# Tuning a minibinder against 5-formyltetrahydrofolate cyclo-ligase

The starting design is a 70-residue minibinder with three helices. It rests its first and third helices against a mostly helical patch of its target, 5-formyltetrahydrofolate cyclo-ligase from Lactobacillus. Every structure and binding outcome here is a computer prediction, not a measurement.

Target: MLIMKKKELRQRQIHRLQEFAKKDRKVEEDILLQNKFLANSLLEGVKTIGVTCPLNFEIDNQIIIEQARREGIKTYLAKSYPDKRMDFVYFDEQTQLKKSNFGILEVANPIEINNQLDLLLVPGLAFSKASHDRLGFGGGYYDRFLAEHNCKTVSLVNSVMLFDTPAWPIEETDRQVGELIALTK

Starting design: MRLSLDYVIDYAIRAARRFLRERGIDARRFRRSFEEVKRRLRRRRASLSPEEIARRLREFVRDVRRAVAR

Predicted starting complex, target first:
Amino acid sequence: MLIMKKKELRQRQIHRLQEFAKKDRKVEEDILLQNKFLANSLLEGVKTIGVTCPLNFEIDNQIIIEQARREGIKTYLAKSYPDKRMDFVYFDEQTQLKKSNFGILEVANPIEINNQLDLLLVPGLAFSKASHDRLGFGGGYYDRFLAEHNCKTVSLVNSVMLFDTPAWPIEETDRQVGELIALTK
Amino acid sequence: MRLSLDYVIDYAIRAARRFLRERGIDARRFRRSFEEVKRRLRRRRASLSPEEIARRLREFVRDVRRAVAR
Repeated sequence: MLIMKKKELRQRQIHRLQEFAKKDRKVEEDILLQNKFLANSLLEGVKTIGVTCPLNFEIDNQIIIEQARREGIKTYLAKSYPDKRMDFVYFDEQTQLKKSNFGILEVANPIEINNQLDLLLVPGLAFSKASHDRLGFGGGYYDRFLAEHNCKTVSLVNSVMLFDTPAWPIEETDRQVGELIALTK
Repeated sequence: MRLSLDYVIDYAIRAARRFLRERGIDARRFRRSFEEVKRRLRRRRASLSPEEIARRLREFVRDVRRAVAR
């Protein structure tokens, strides 16, 4: 098995995901992944959930957010800072969003921060089925957040993101994901 | 299962519109097609599994893309 440098694999995965986002299969996988998340009862007992606004080539999460709100679950949106810190900021349907310096939508006027989340949806470019290792975007934001905060973690993993074992080096500070939701057998 | 049909349909329609925008195509050409897929799925909601709904919405997006490929 070949191991690629993290930077090289990130670039390859972004390209692959962008190409996949042009296919009709992307729509089907996003729907099925969110349905599988809900069917696995991952919101049971959850009072607070952390999410991000996905990029166009990432997996949509609006169905999960909508269902969480219907069940009275508070939803929190990631906010990243230049010093590699991250906070989770309350948001709802009326909350104004703005683009951050990183080009990701964040809450425009944060009022409530809650980093003690019951459940956190963790983004990534690649995930290992065997080890639950994750390759992120390179900033280390989620790895740092998870080293400092205890919460259940789950990732939606489409066919492009899923690897049998890591094809990248695993560093001591890299954090695994608790639950992977994938469509493969 | 707690899937909202309206959100799933809206997601698929947004995906189709993004494809059209990237090709410079006016999505208004497909307005009737968007409304028709809503009607068909709403009529069959009780008899369709989530897998069948996802497949039909994938086929809808594919059909939009094929309609402009020529």

Binder residues V8, Y11, A54 and L57 gather around the target's I31, and Y11 also hydrogen-bonds to target K26 and D30. On one side, binder R58 forms salt bridges with target D24 and E28. On the other, binder L3 and Y7 reach target I63 and E66, respectively.

All mutations are in the binder. Each variant is built from and compared with the current lead, the best design so far, and its mutations are kept only if it takes over.

## 1. P50V

What happens when valine replaces the proline in helix 3?

P50V is expected to make little difference, so the starting design remains the current lead. Both side chains rest on target N35, but the binder shifts. Its Y11 gains a hydrogen bond to target D60 and contact with I63, while its L3 trades target N35 for Q67 and its V8 leaves I31 and I63. These changes may roughly cancel.

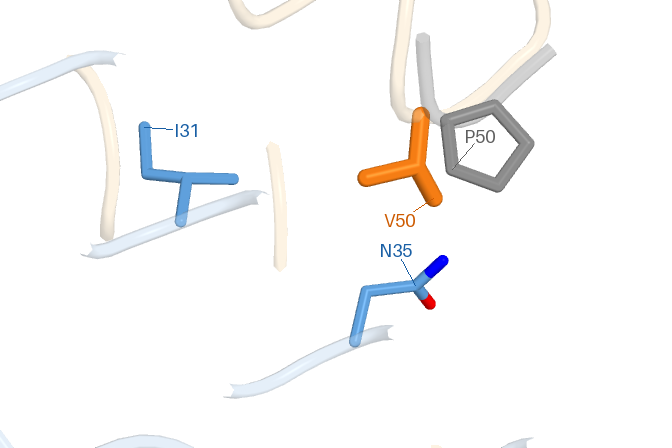
P50V near target I31 and N35, with the old side chain in gray, the new one in orange and target residues in blue. Dashes in these pictures mark polar contacts in a single prediction; only those that persist from model to model count as bonds in the text.

## 2. R58A

How does the design fare with R58A in helix 3?

This mutation is expected to hurt badly, and the model can no longer place the binder reliably. The arginine pairs with the acidic target residues D24 and E28. Alanine has neither the charge nor the reach to do so, which probably outweighs any relief from repulsion by nearby target R25.

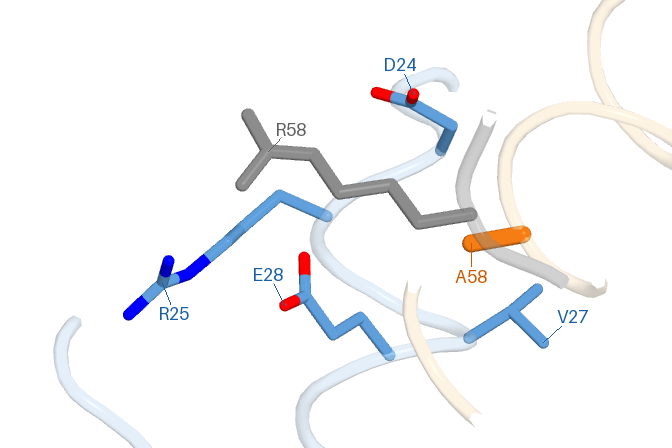
R58A with target D24, R25, V27 and E28.

## 3. V8A

What does V8A do in helix 1?

It is expected to help greatly, and this variant becomes the current lead. Valine touches target I31 and I63, whereas alanine touches only I31. Binder L3 now reaches I31 too, and binder M1 picks up target L43 and E71, although the binder's Y11 loses its hydrogen bond to K26 and its V61 leaves D24. Alanine suits helices, and its small size may let the binder settle more comfortably.

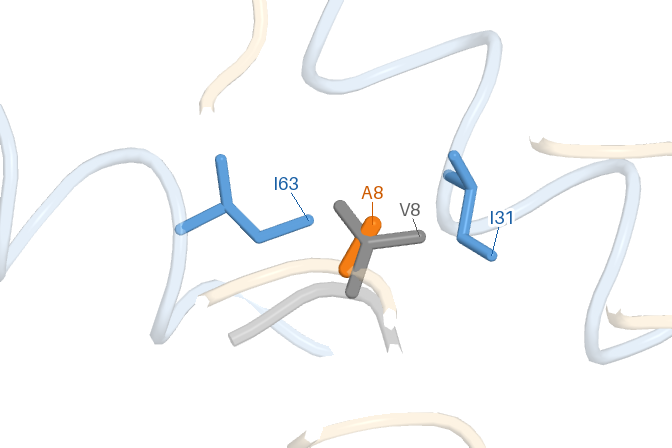
V8A with target I31 and I63.

## 4. M1H, L3Y, R58A

What follows from M1H and L3Y in the N-terminal loop, together with R58A?

The trio is expected to hurt severely. Methionine 1 lies against target L38, L43, Q67 and E71, but histidine keeps only L38. Tyrosine 3 retains target I31 and N35 while losing I63. A58 still touches target D24 and E28 without the salt bridges. R58A is a likely contributor given variant 2, but the loop mutations are not tested separately.

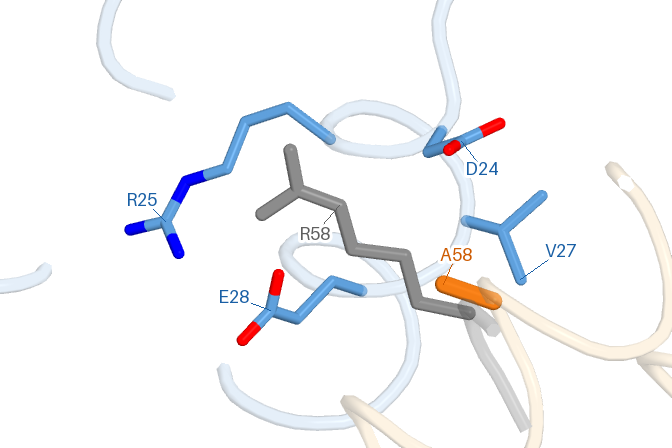
R58A with target D24, R25, V27 and E28.

## 5. R18K, E51R, L57F

How do R18K in helix 1 and E51R and L57F in helix 3 work out?

Together they are expected to hurt a great deal, leaving no dependable binding position. In the current lead, R18 meets target N56, E51 grazes L32 and L57 sits on I31. A rigid phenylalanine ring might crowd I31, but the shorter lysine or the charge reversal could also be responsible.

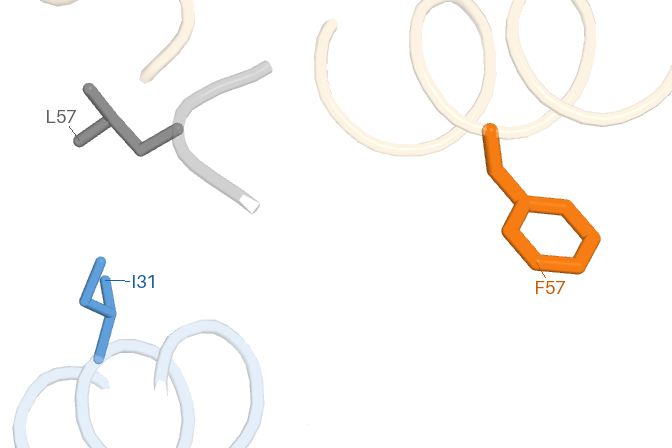
L57F beside target I31, with the variant laid onto the earlier design's pose.

## 6. Y11W, A15V, E22S

What is the effect of Y11W, A15V and E22S, all in helix 1?

This set is expected to hurt heavily, and the binder's placement becomes uncertain. Y11 nestles among target V27, D30, I31 and D60, hydrogen-bonding to D30. Binder A15 and E22 only brush target V27 and N56, respectively. Tryptophan is bulkier than tyrosine and lacks its hydroxyl, making Y11W a plausible but unproven cause.

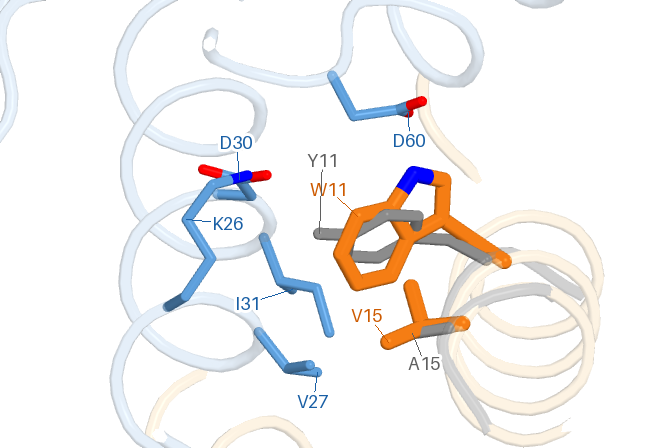
Y11W and A15V with target K26, V27, D30, I31 and D60, overlaid on the earlier design's pose.

## 7. S4N, A54G, R65M

What comes of combining S4N in the loop with A54G and R65M in helix 3?

The combination is expected to hurt sharply, with no trustworthy pose. S4 scarcely meets target R70, but A54 fits against E28, I31 and L32, and R65 hydrogen-bonds to the target backbone at K22 and K23. Glycine removes a methyl group and tends to loosen helices, while methionine cannot donate arginine's hydrogen bonds. Either loss could matter.

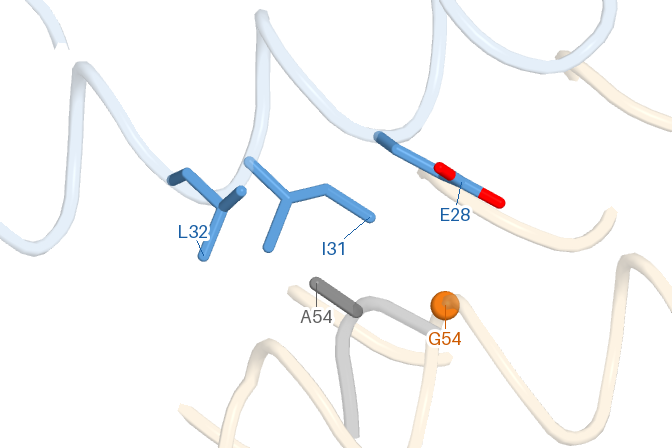
A54G with target E28, I31 and L32.

## 8. S4P

How does S4P in the loop fare?

It is expected to hurt greatly. Proline does gain hydrophobic contact with target L38 and I63, where serine only skims R70. However, binder M1 loses target L43 and E71, and binder R14 loses Q62. Proline may constrain the loop awkwardly in this particular sequence, though the contacts do not clearly explain so large a drop.

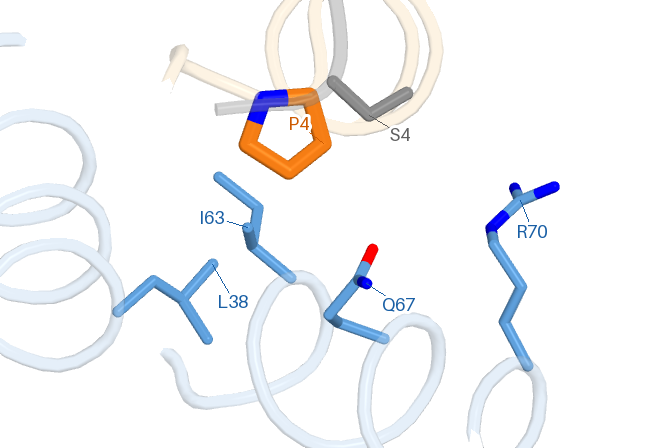
S4P with target L38, I63, Q67 and R70.

## 9. Y11V, L57V, R65Q

What happens with Y11V in helix 1 and L57V and R65Q in helix 3?

These mutations are expected to hurt badly, and no reliable complex emerges. All three shorten an interface side chain. Valine 11 cannot hydrogen-bond to target D30, valine 57 has less reach toward I31, and glutamine 65 may fall short of the backbone at K22 and K23. Their separate costs are unknown.

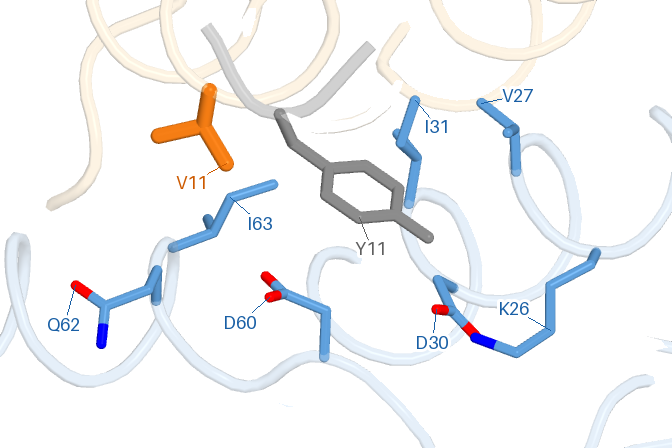
Y11V with target K26, V27, D30, I31, D60, Q62 and I63, overlaid on the earlier design's pose.

## 10. A8L, Y11W, R65Y

How does the design respond to A8L and Y11W in helix 1, plus R65Y in helix 3?

The variant is expected to hurt binding severely and cannot be positioned with confidence. Binder A8 and Y11 both touch target I31, so enlarging both may overfill that space. Tyrosine 65 also gives up the arginine group that bonds to the target backbone. Crowding fits the benefit of V8A but is not isolated here.

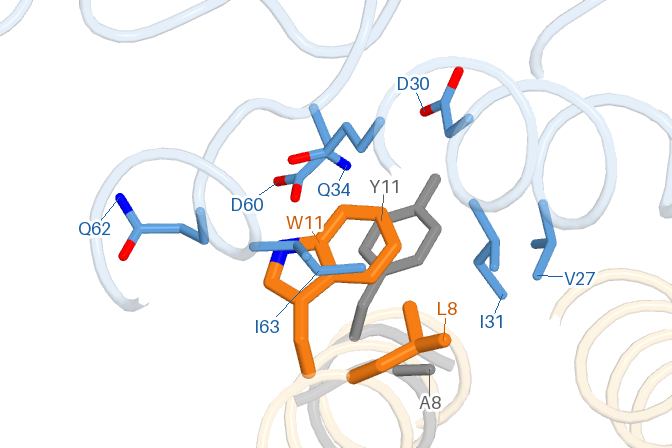
Y11W and A8L with target V27, D30, I31, Q34, D60, Q62 and I63, overlaid on the earlier design's pose.

## 11. S4P, Y7F, A15V

What results from S4P in the loop with Y7F and A15V in helix 1?

This set is expected to help, and all three mutations carry forward in the current lead. P4 settles on target L38 and I63. F7 keeps tyrosine's contacts with target I63, E66 and R70 and adds Q67, while V15 rests on target V27, which alanine only grazes. Binder R65 gains a salt bridge with target D24.

Binder L3 loses target I63, and M1 loses L43 and E71 just as in variant 8, so M1's losses alone cannot explain that result. Fuller hydrophobic packing may account for the gain. Since S4P alone is expected to hurt, Y7F, A15V or both seem to compensate for it or change its effect.

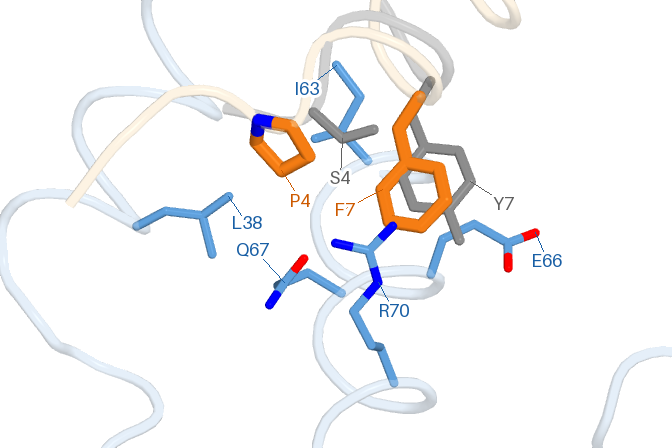
Y7F and S4P with target L38, I63, E66, Q67 and R70.

## 12. V37I, K38R, P50V

What do V37I and K38R in helix 2 do alongside P50V?

They are expected to hurt as a group. Binder positions 37 and 38 make no lasting contact with the target before or after. V50 keeps proline's contact with target N35, but binder F7 loses Q67 and binder A54 loses E28, suggesting a slightly altered fit.

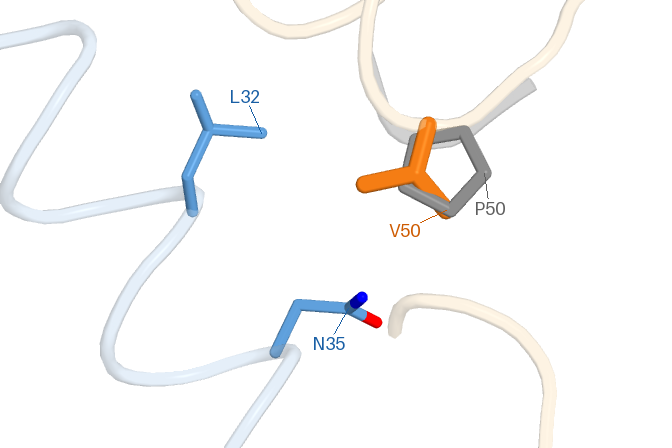
P50V with target L32 and N35.

## 13. F7I, A54P, R62K

How do F7I in helix 1 and A54P and R62K in helix 3 turn out?

This combination is expected to hurt greatly. Isoleucine 7 keeps target I63 and E66 but lacks the ring's reach to Q67 and R70. Binder P54 and K62 retain their predecessors' contacts, though proline within a helix can distort it. The binder's loop also loses contacts with target L38, I31 and I63. The blame cannot be divided.

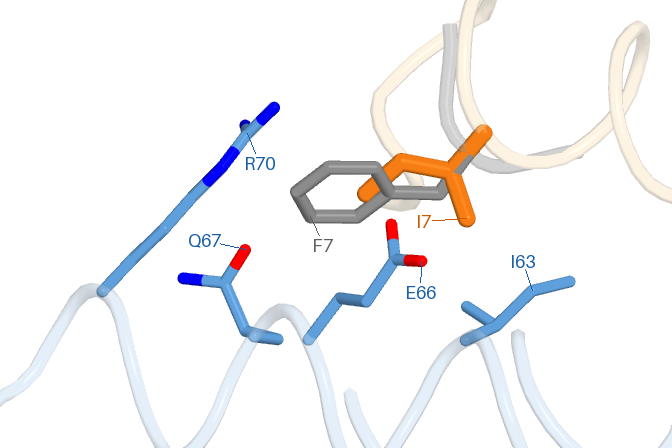
F7I with target I63, E66, Q67 and R70.

## 14. P50V

What does P50V do by itself in the current lead?

Here it is expected to hurt badly. Valine still meets target N35, but the F7 contact with target Q67 and the A54 contact with target E28 disappear, as in variant 12. Those shared losses point to P50V, yet do not explain why this drop is larger. Proline may set the angle of helix 3 in a way this design needs and the starting design does not.

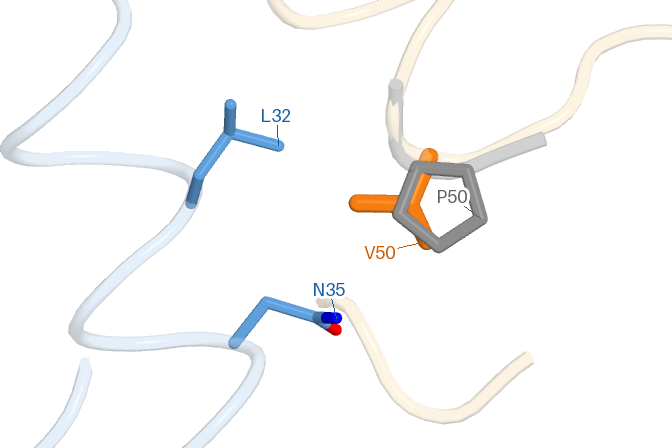
P50V with target L32 and N35.

## 15. A27P, K38R, R40E

What is the effect of A27P, K38R and R40E in helix 2?

Binding is expected to stay about the same, so the current lead stands. None of these binder positions steadily touches the target, before or after. That probably explains why even a proline and a charge reversal are tolerated together.

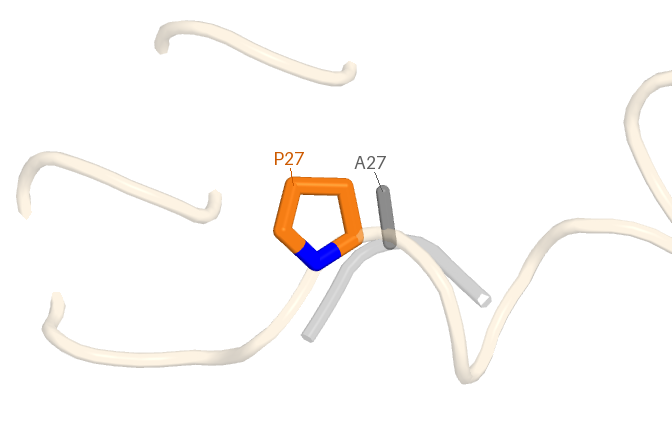
A27P, with no target residue near enough to draw.

## 16. Y11G, R55H, R65Y

What happens with Y11G in helix 1 and R55H and R65Y in helix 3?

The three are expected to hurt severely, and the binder moves. Glycine gives up Y11's packing and its hydrogen bond to target D30, only brushing I63 and E66. Tyrosine 65 loses the salt bridge to target D24, while position 55 grazes E28 either way. Binder A12 gains target I31 and R14 pairs with E66, but L3 and P4 lose contacts. Losing the anchors at 11 and 65 probably outweighs the gains.

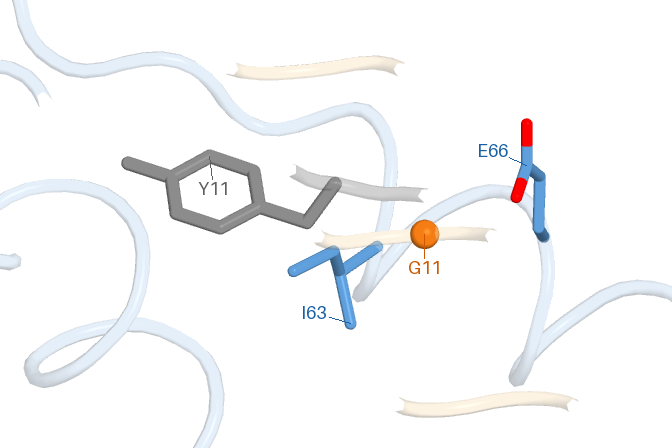
Y11G with target I63 and E66, showing the old binder laid onto the new pose.

## 17. R55L

How does R55L in helix 3 fare?

It is expected to leave binding essentially unchanged and is not kept. Arginine and leucine both make only glancing contact with target E28, so this charge seems to contribute little despite its acidic neighbor.

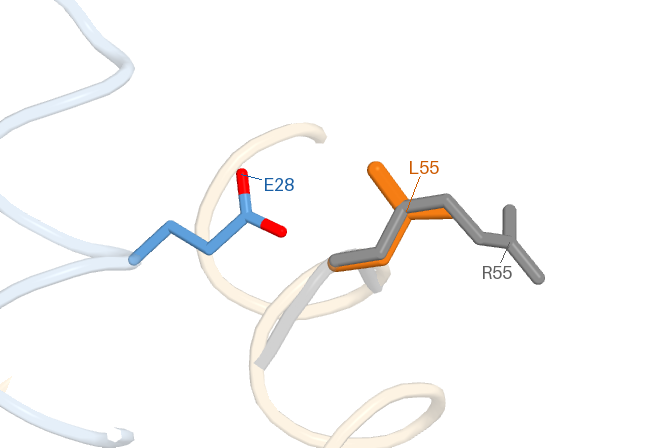
R55L beside target E28.

## 18. R23H

What does R23H do in helix 1?

It is expected to hurt greatly. Neither side chain has a steady contact with the target, so the contacts offer no explanation. An effect on the binder's own fold or overall charge is possible.

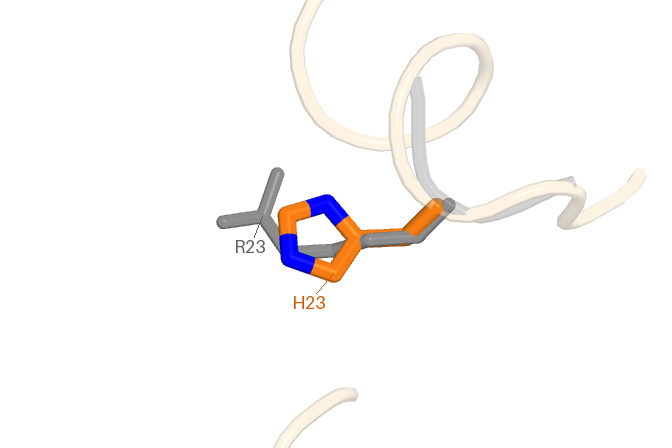
R23H, with no target residue near enough to draw.

## What the target wants

The best design is variant 11, which carries S4P, Y7F, V8A and A15V. It has a confidently modelled interface and is predicted to bind far better than the starting design.

Final design: MRLPLDFAIDYAIRVARRFLRERGIDARRFRRSFEEVKRRLRRRRASLSPEEIARRLREFVRDVRRAVAR

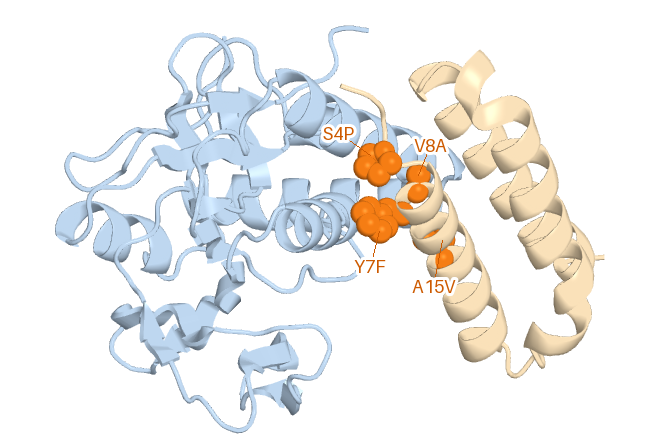
The final complex, with the target in pale blue, the binder in pale orange and side chains that differ from the start as orange spheres.

The predictions favor a close, uncrowded hydrophobic fit around target I31 and V27. Alanine at binder position 8 is the clearest single gain. The favored design surrounds it with L3, A54 and L57 on target I31 and V15 and V61 on target V27. Tyrosine at 11 supplies both packing and a hydrogen bond to target D30, and every variant replacing it is expected to hurt, though always alongside other mutations.

At the acidic edge, the predictions favor arginine at binder position 58, paired with target E28, and less directly at 65, paired with D24. Toward target L38 and I63, they favor P4 as part of a set with F7 and V15, with the F7 ring extending to target Q67 and R70.

They argue against removing R58, adding S4P alone, or making the P50V or R23H mutation in the final design. Combinations that add bulk around target I31, or put glycine or proline at binder position 54, also fare poorly. Position 55 and the helix 2 sites in variant 15 appear tolerant, but offer no predicted gain.